Scientist: How does a binder grip a helical surface where leucines and an isoleucine lie among charged and polar side chains? It has to cover the greasy parts without stranding their polar neighbors. Our target is a GAF domain-containing protein from Zwartia.

Target sequence: MKDALNKKVQQLCHGVDEIAMALLERELLTINLFHPEQMELERLFSSNPQAYPTGGRKQKRGTAWGQHVLIDQKVFVGEGIDAIRQSFDDHETITRLGLQSIINIPITSDTHCLGTLNILMKHPKIRTEHIDTARQLGTLLRTGLLDLHCNTPK

The starting minibinder has 81 residues: KKKKKKEDDDEDDEEVQEEKKKVQKEMRKMARDYVEGVRSNGGDMSKEEKEKLLRKFIRKVQKLIEKFNEELIKELYEERR

Modelled complex:
């Protein structure tokens, strides 16, 4: 059961990544599970596992980004290297990979954030169509992330 | 450089891997058709019409993934055992 759920979620992640390649020209895509009691993110999927391996936990308590995306459940858009540098501790890795923009989509169910879809591109400008597409891609992940949360009670 | 490892999965056999490739190929075709449809007809489409078209496309993608996952679950727990 748990192994089947993990495989199901991985297939959802791969599908989202495939569509993002075609519609958004993503250079890097990651998908995180949100652990609200700890205020931590866990990477479930990475299109570049060498640079961004799955697993681990990243603390977001007390950050403006965490409040905006995880608590307020709002999209974050970072255009250009300066915006990335201001918001992300790993900005040096992001810039080394040639990435110049980021969209963070909270994946939500009713009143709770379940995780994030994160899309990074080599071009600095983000158009409204990119944001709308990324939001719709996030809806593909809702059920899978919800199932992960429901099957790990406590 | 080859990717690894191992943690999760040496359990996918060649049949499952081949089916994954088929689903990926189908998704790429669906995405190309969507992009071309928007390019061909999008000049006169309202924002609302574009949003509806995108939502319909996303639902098609969702159904393809769900169908594949249902078949995968059956192979893991019903037919292989």
């Amino acid at each position: 059961m748990k192994d089947a759920l993990n495989k199901k979620v991985q297939q959802l992640c791969h599908g989202v990544d495939e569509i993002a390649m075609a519609l958004l020209e993503r250079e890097l895509l990651t998908i995180n599970l949100f652990h609200p009691e700890q205020m931590e993110l866990e990477r479930l999927f990475s299109s570049n596992p060498q640079a961004y391996p799955t697993g681990g936990r990243k603390q977001k308590r007390g950050t403006a980004w965490g409040q905006h995306v995880l608590i307020d459940q709002k999209v974050f858009v970072g255009e250009g290297i300066d915006a990335i540098r201001q918001s992300f501790d790993d900005h040096e890795t992001i810039t080394r990979l040639g990435l110049q923009s980021i969209i963070n989509i909270p994946i939500t169910s009713d009143t709770h954030c379940l995780g994030t879809l994160n899309i990074l591109m080599k071009h600095p400008k983000i158009r409204t169509e990119h944001i709308d597409t990324a939001r719709q891609l996030g809806t593909l992940l809702r059920t899978g992330l919800l199932d992960l949360h429901c099957n790990t009670p406590k | 450089k080859k990717k690894k490892k191992k943690e999760d999965d040496d359990e996918d056999d060649e049949e499952v891997q081949e089916e994954k490739k088929k689903v990926q190929k189908e998704m790429r075709k669906m995405a190309r058709d969507y992009v071309e449809g928007v390019r061909s007809n999008g000049g006169d489409m309202s924002k609302e019409e574009k949003e509806k078209l995108l939502r319909k496309f996303i639902r098609k993608v969702q159904k393809l993934i769900e169908k594949f996952n249902e078949e995968l679950i059956k192979e893991l727990y019903e037919e292989r055992r």

Colleague: All structures and outcomes here are computed predictions, judged at the interface, rather than measurements. Each trial is compared with the best design so far, the template, and its swaps carry forward only if it improves on that design.

Scientist: The first trial is F57->L + V61->Y, in the binder's second helix. F57 rests on target I19 and L23, and V61 on target I19 and L140. What happens?

Colleague: Predicted binding is greatly reduced. No reliable pose emerges, so there are no new contacts to read. Shrinking one hydrophobic side chain while enlarging its neighbor may spoil their joint fit.

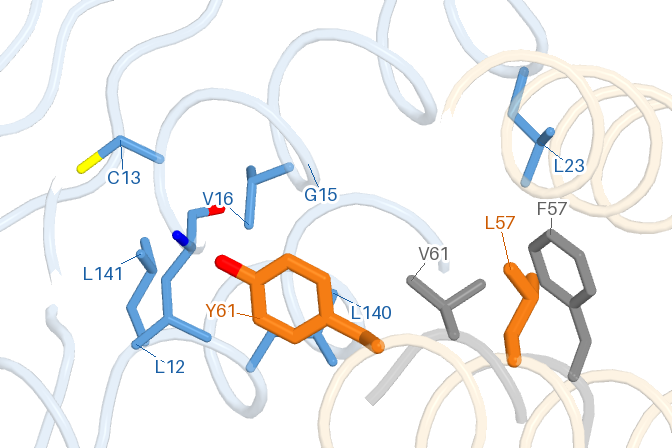
F57->L + V61->Y on the template's pose near target L12, L23 and L140, with old side chains gray, new ones orange and target residues blue. In every panel, a dashed line is a polar contact in that particular model; only those that persist from model to model count as bonds in the text.

Scientist: What about K1->I + L54->N? K1, in a loop, has no lasting target contact, while L54 in the second helix meets target T133 and Q136.

Colleague: The predicted effect is strongly negative, again without a dependable pose. Asparagine may lack the nonpolar surface needed against those side chains, although the swaps aren't separated.

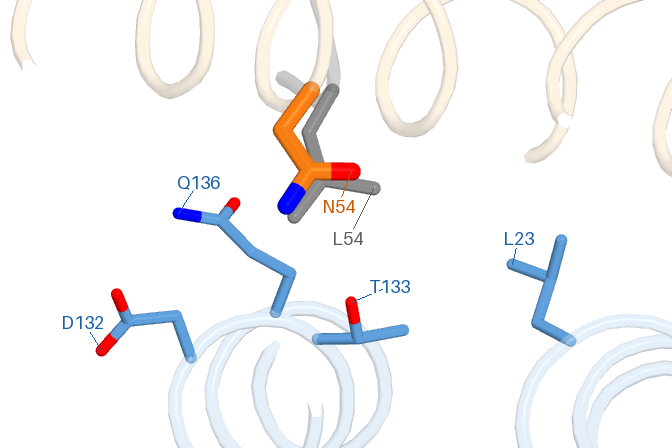
L54->N near target T133 and Q136.

Scientist: And V35->K + I58->L? V35, in the first helix, touches target L23, and I58, in the second, touches target Q136 and L140.

Colleague: Predicted affinity increases, and this becomes the template. K35 keeps target L23 and hydrogen-bonds to the backbone of target A22, while L58 adds target L137. Binder I65 also gains target G15, though F57 loses target L23. Lysine's carbon chain can pack while its tip bonds, and leucine's branching may fit better. Either or both could be responsible.

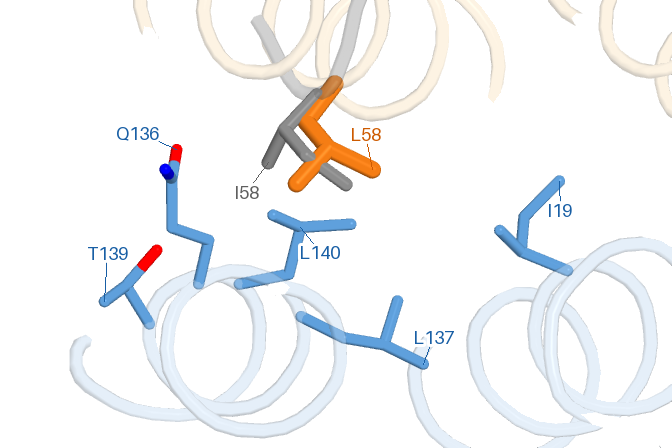
I58->L beside target Q136, L137 and L140.

Scientist: How does K20->G + Q24->H fare? In the first helix, K20 lies against target Q11, and Q24 only grazes target E18.

Colleague: It is far inferior by the score. H24 meets target H14 and E18, but G20 hardly reaches target Q11, the binder shifts, and K35 loses both its contacts. Glycine removes a side chain and tends to loosen helices, which could explain this.

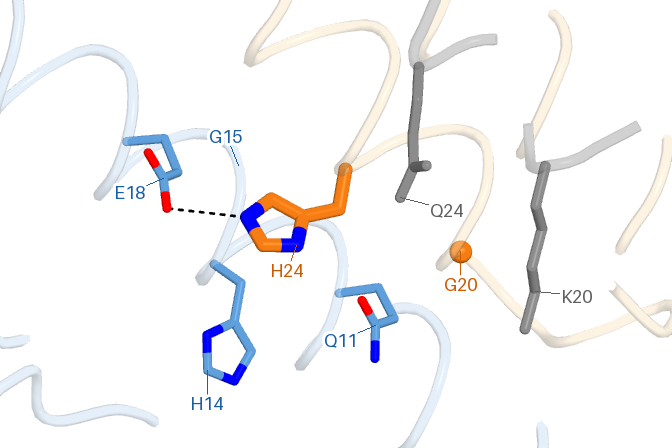
K20->G + Q24->H near target Q11, H14 and E18, with the template overlaid on the new pose.

Scientist: Take K47->R + F57->M, in the second helix. K47 brushes target D132, and F57 now rests on target I19.

Colleague: That pair is expected to hurt badly. R47 has no steady partner, and M57 sits on target L23 instead. The binder moves, and R28 loses its salt bridge to target E18. The aromatic ring may help set the pose, consistent with the earlier leucine trial.

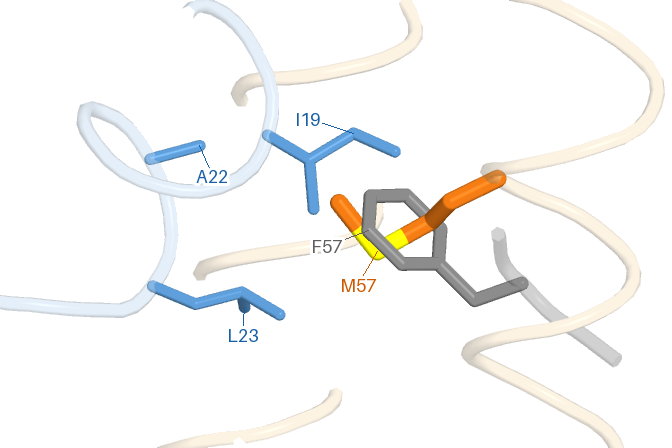
F57->M near target I19, A22 and L23, with the template overlaid on the new pose.

Scientist: What comes of Y34->H + F68->I? Y34 in the first helix covers target L23, and F68 in the second covers target Q11.

Colleague: Predicted affinity decreases sharply. H34 still contacts target L23, but I68 scarcely meets target Q11. Both replacements are smaller, so lost packing surface is a plausible cause.

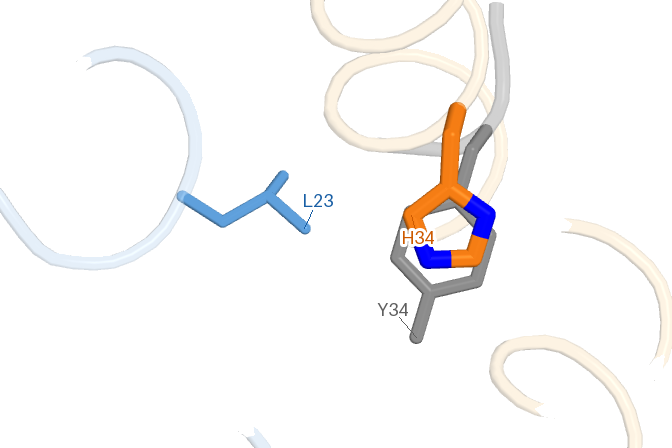
Y34->H beside target L23.

Scientist: And K21->A + Q24->H, in the first helix? K21 has no regular target partner, and Q24 grazes target E18.

Colleague: Predicted binding is improved, and both swaps join the template. A21 makes no steady contact, while H24 lies against target H14 and E18 and hydrogen-bonds to that glutamate. The ring plausibly supplies both surface and polarity, though alanine may also favor the helix. Since Q24->H appeared with K20->G too, glycine now looks like that trial's problem.

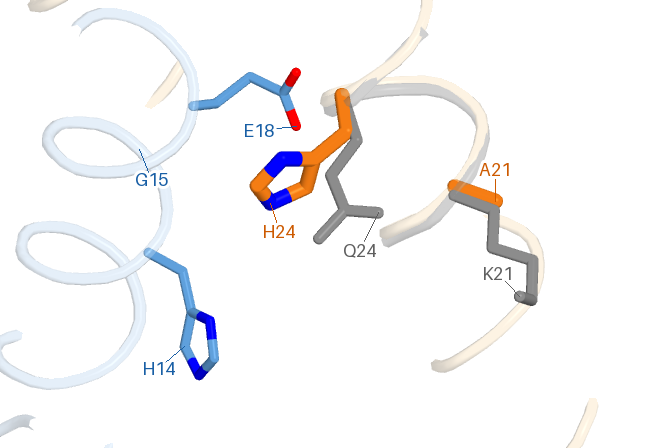
K21->A + Q24->H with target H14, G15 and E18.

Scientist: Consider L54->K + L72->F, in the second helix. L54 contacts target T133 and Q136, and L72 just reaches target K7.

Colleague: The predicted effect is negative. K54 touches target L23 and hydrogen-bonds to target T133, and F72 meets target L5 and K8. But the pose changes and K35 loses its backbone hydrogen bond, so the new contacts may not repay those displaced.

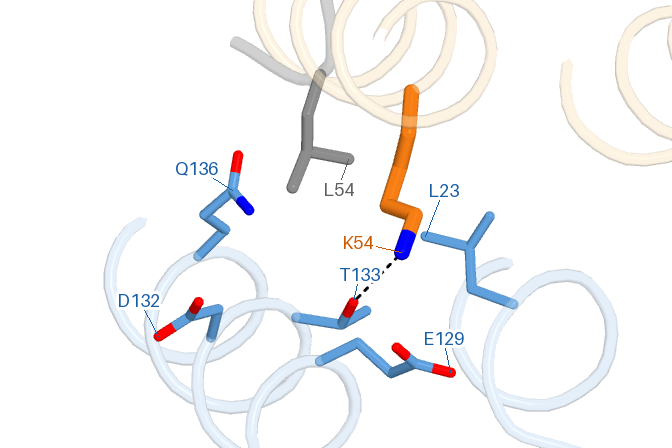
L54->K among target L23, T133 and Q136.

Scientist: What about D13->V + R28->K? D13 is a loop residue without steady contact. R28, in the first helix, lies along target E18 and forms a salt bridge with it.

Colleague: Predicted binding is much reduced. V13 finds no partner, K28 touches target E18 without the salt bridge, and binder K20 loses target Q11. Charge alone seems insufficient here; arginine's reach and broad tip may matter.

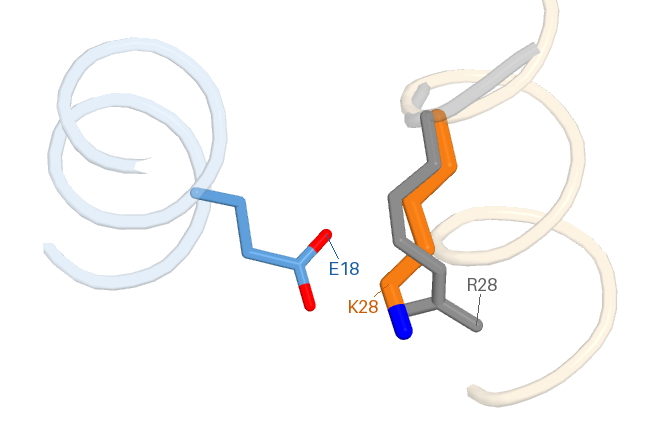
R28->K beside target E18.

Scientist: How about N69->R + L72->F, in the second helix? N69 nestles against target K8 and Q11, hydrogen-bonding to that lysine's backbone. L72 skims target K7.

Colleague: By the score, this is far inferior. R69 forms a salt bridge with target D147, and F72 meets target A4, L5 and K8. The binder shifts, separating L54 from target Q136. A short side chain bonded to backbone may position the helix better than a long one reaching elsewhere.

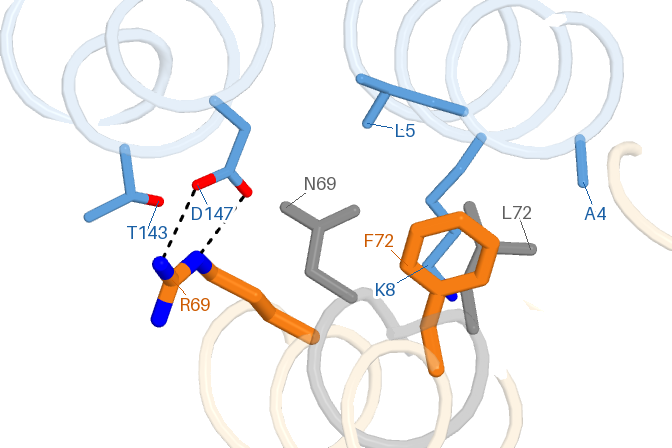
N69->R + L72->F near target A4, L5, K8 and D147, with the template overlaid on the new pose.

Scientist: And M27->L + D44->K, in the first helix? M27 spans target G15, E18 and I19, while D44 has no persistent contact.

Colleague: Predicted binding is essentially unchanged, so the template stays. L27 keeps target E18 and I19 but not G15, and K44 has no steady partner. Leucine appears to supply enough of the same hydrophobic surface.

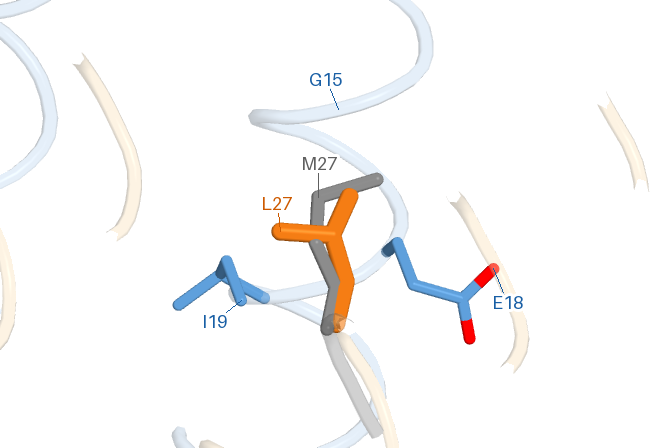
M27->L against target G15, E18 and I19.

Scientist: What does K22->D + F68->N do? K22, in the first helix, lacks a steady contact, and F68 covers target Q11.

Colleague: It is expected to hurt considerably. D22 gains no partner, N68 only skims target Q11, and binder K20 loses that glutamine. As with isoleucine at 68, the missing flat ring may be the cost, though the charge reversal could contribute.

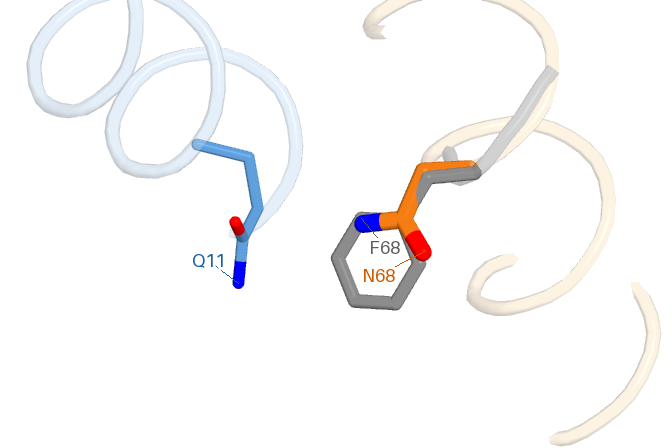
F68->N beside target Q11.

Scientist: Take V23->I + N69->R. Binder V23, in the first helix, has no stable contact. N69 meets target K8 and Q11 and makes its backbone hydrogen bond.

Colleague: There is a large decrease in predicted affinity. I23 stays unengaged. R69 again bridges to target D147, and lies against the like-charged target K8. The pose moves, and H24 and M27 lose target E18. Both arginine trials displace the binder, suggesting that asparagine holds the alignment.

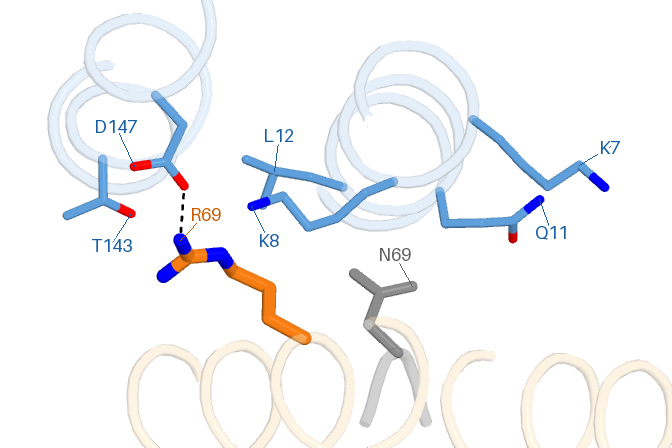
N69->R among target K8, Q11 and D147.

Scientist: What about L54->K + I73->F? L54 rests on target T133 and Q136, and I73, farther along the second helix, on target A4 and K8.

Colleague: The predicted effect is heavily negative. K54 again meets target L23 and bonds to target T133, while F73 has no lasting contact. Both trials with K54 shift the pose and cost K35 its hydrogen bond, which implicates that swap. Losing the isoleucine's packing may add to the damage.

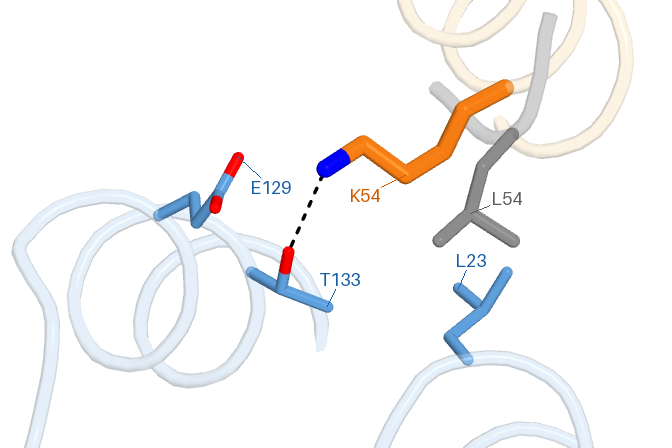
L54->K near target L23, E129 and T133, with the template overlaid on the new pose.

Scientist: And R28->V + K47->E? R28 has its salt bridge to target E18, and K47 lightly touches target D132.

Colleague: Predicted affinity decreases steeply. V28 hardly reaches target E18, and E47 has no steady partner. Binder E51 is no longer close to the like-charged target D132, but any relief is probably outweighed by losing the salt bridge.

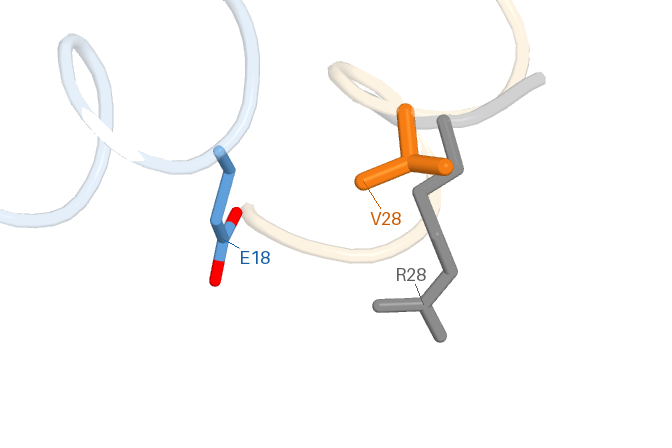
R28->V beside target E18.

Scientist: How does L58->I + F68->V fare? L58 contacts target Q136, L137 and L140, and F68 lies over target Q11.

Colleague: It is markedly inferior by the score. I58 gives up target L137, V68 merely brushes target Q11, and H24 loses its hydrogen bond. Every trial replacing F68 fares much worse, suggesting that the ring matters, though each includes another swap.

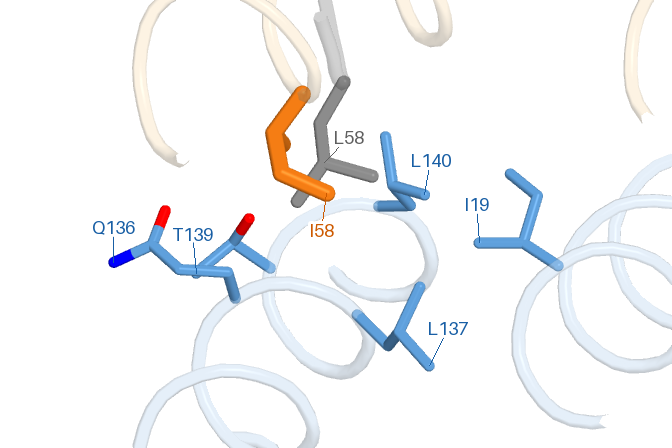
L58->I beside target Q136, L137 and L140.

Scientist: What happens with R28->H + Y34->I? R28 pairs with target E18, and Y34 leans on target L23.

Colleague: Predicted binding is severely reduced. Without a trustworthy pose, contacts can't explain it. Histidine is shorter than arginine and mostly neutral, so a lost salt bridge would fit the other swaps at 28.

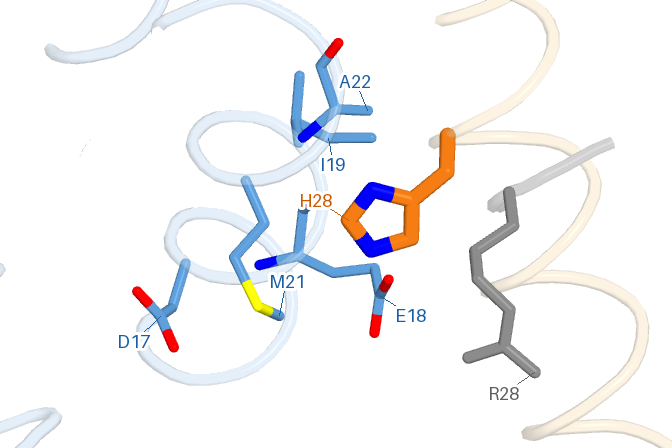
R28->H on the template's pose near target D17, E18 and A22.

Scientist: Which design is best overall?

Colleague: The one carrying K21->A + Q24->H + V35->K + I58->L. It is far superior to the start by the score, and its interface is predicted with confidence.

Final sequence: KKKKKKEDDDEDDEEVQEEKAKVHKEMRKMARDYKEGVRSNGGDMSKEEKEKLLRKFLRKVQKLIEKFNEELIKELYEERR

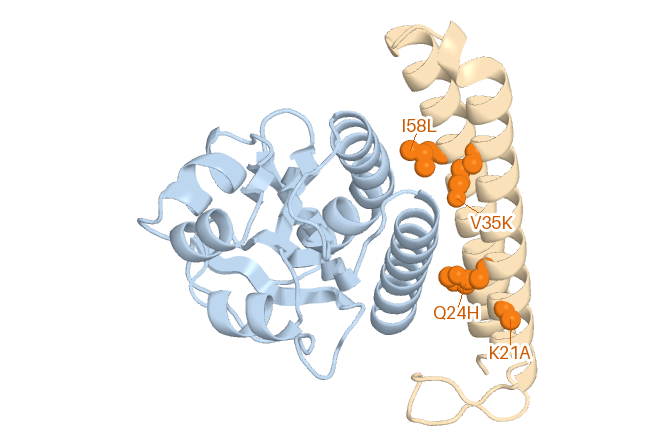
The final complex, with the target pale blue, the binder pale orange and side chains that differ from the start as orange spheres.

Scientist: So what does this target want from a binder?

Colleague: The predictions favor two helices with a hydrophobic center and well-placed polar contacts around it. Because swaps come in pairs, individual preferences remain inferences.

On the binder's first helix, they favor arginine at 28 and histidine at 24, both engaging target E18, and K20 against target Q11. Methionine or leucine at 27 covers target I19. Y34 and K35 cover target L23, with the lysine also bonding to the backbone of target A22.

On the second helix, they favor leucines at 54 and 58 along the target's T133 to L140 stretch, and F57 with compact V61 over target I19. Binder I65 meets target L12 and G15, aromatic F68 covers target Q11, short polar N69 bonds to the backbone of target K8, and I73 meets target A4 and K8.

They disfavor glycine at 20, giving up the salt bridge at 28, replacing the aromatic side chains with smaller ones, polar residues at 54 and arginine at 69. A new hydrogen bond or salt bridge looks useful only when the rest of the interface stays in place.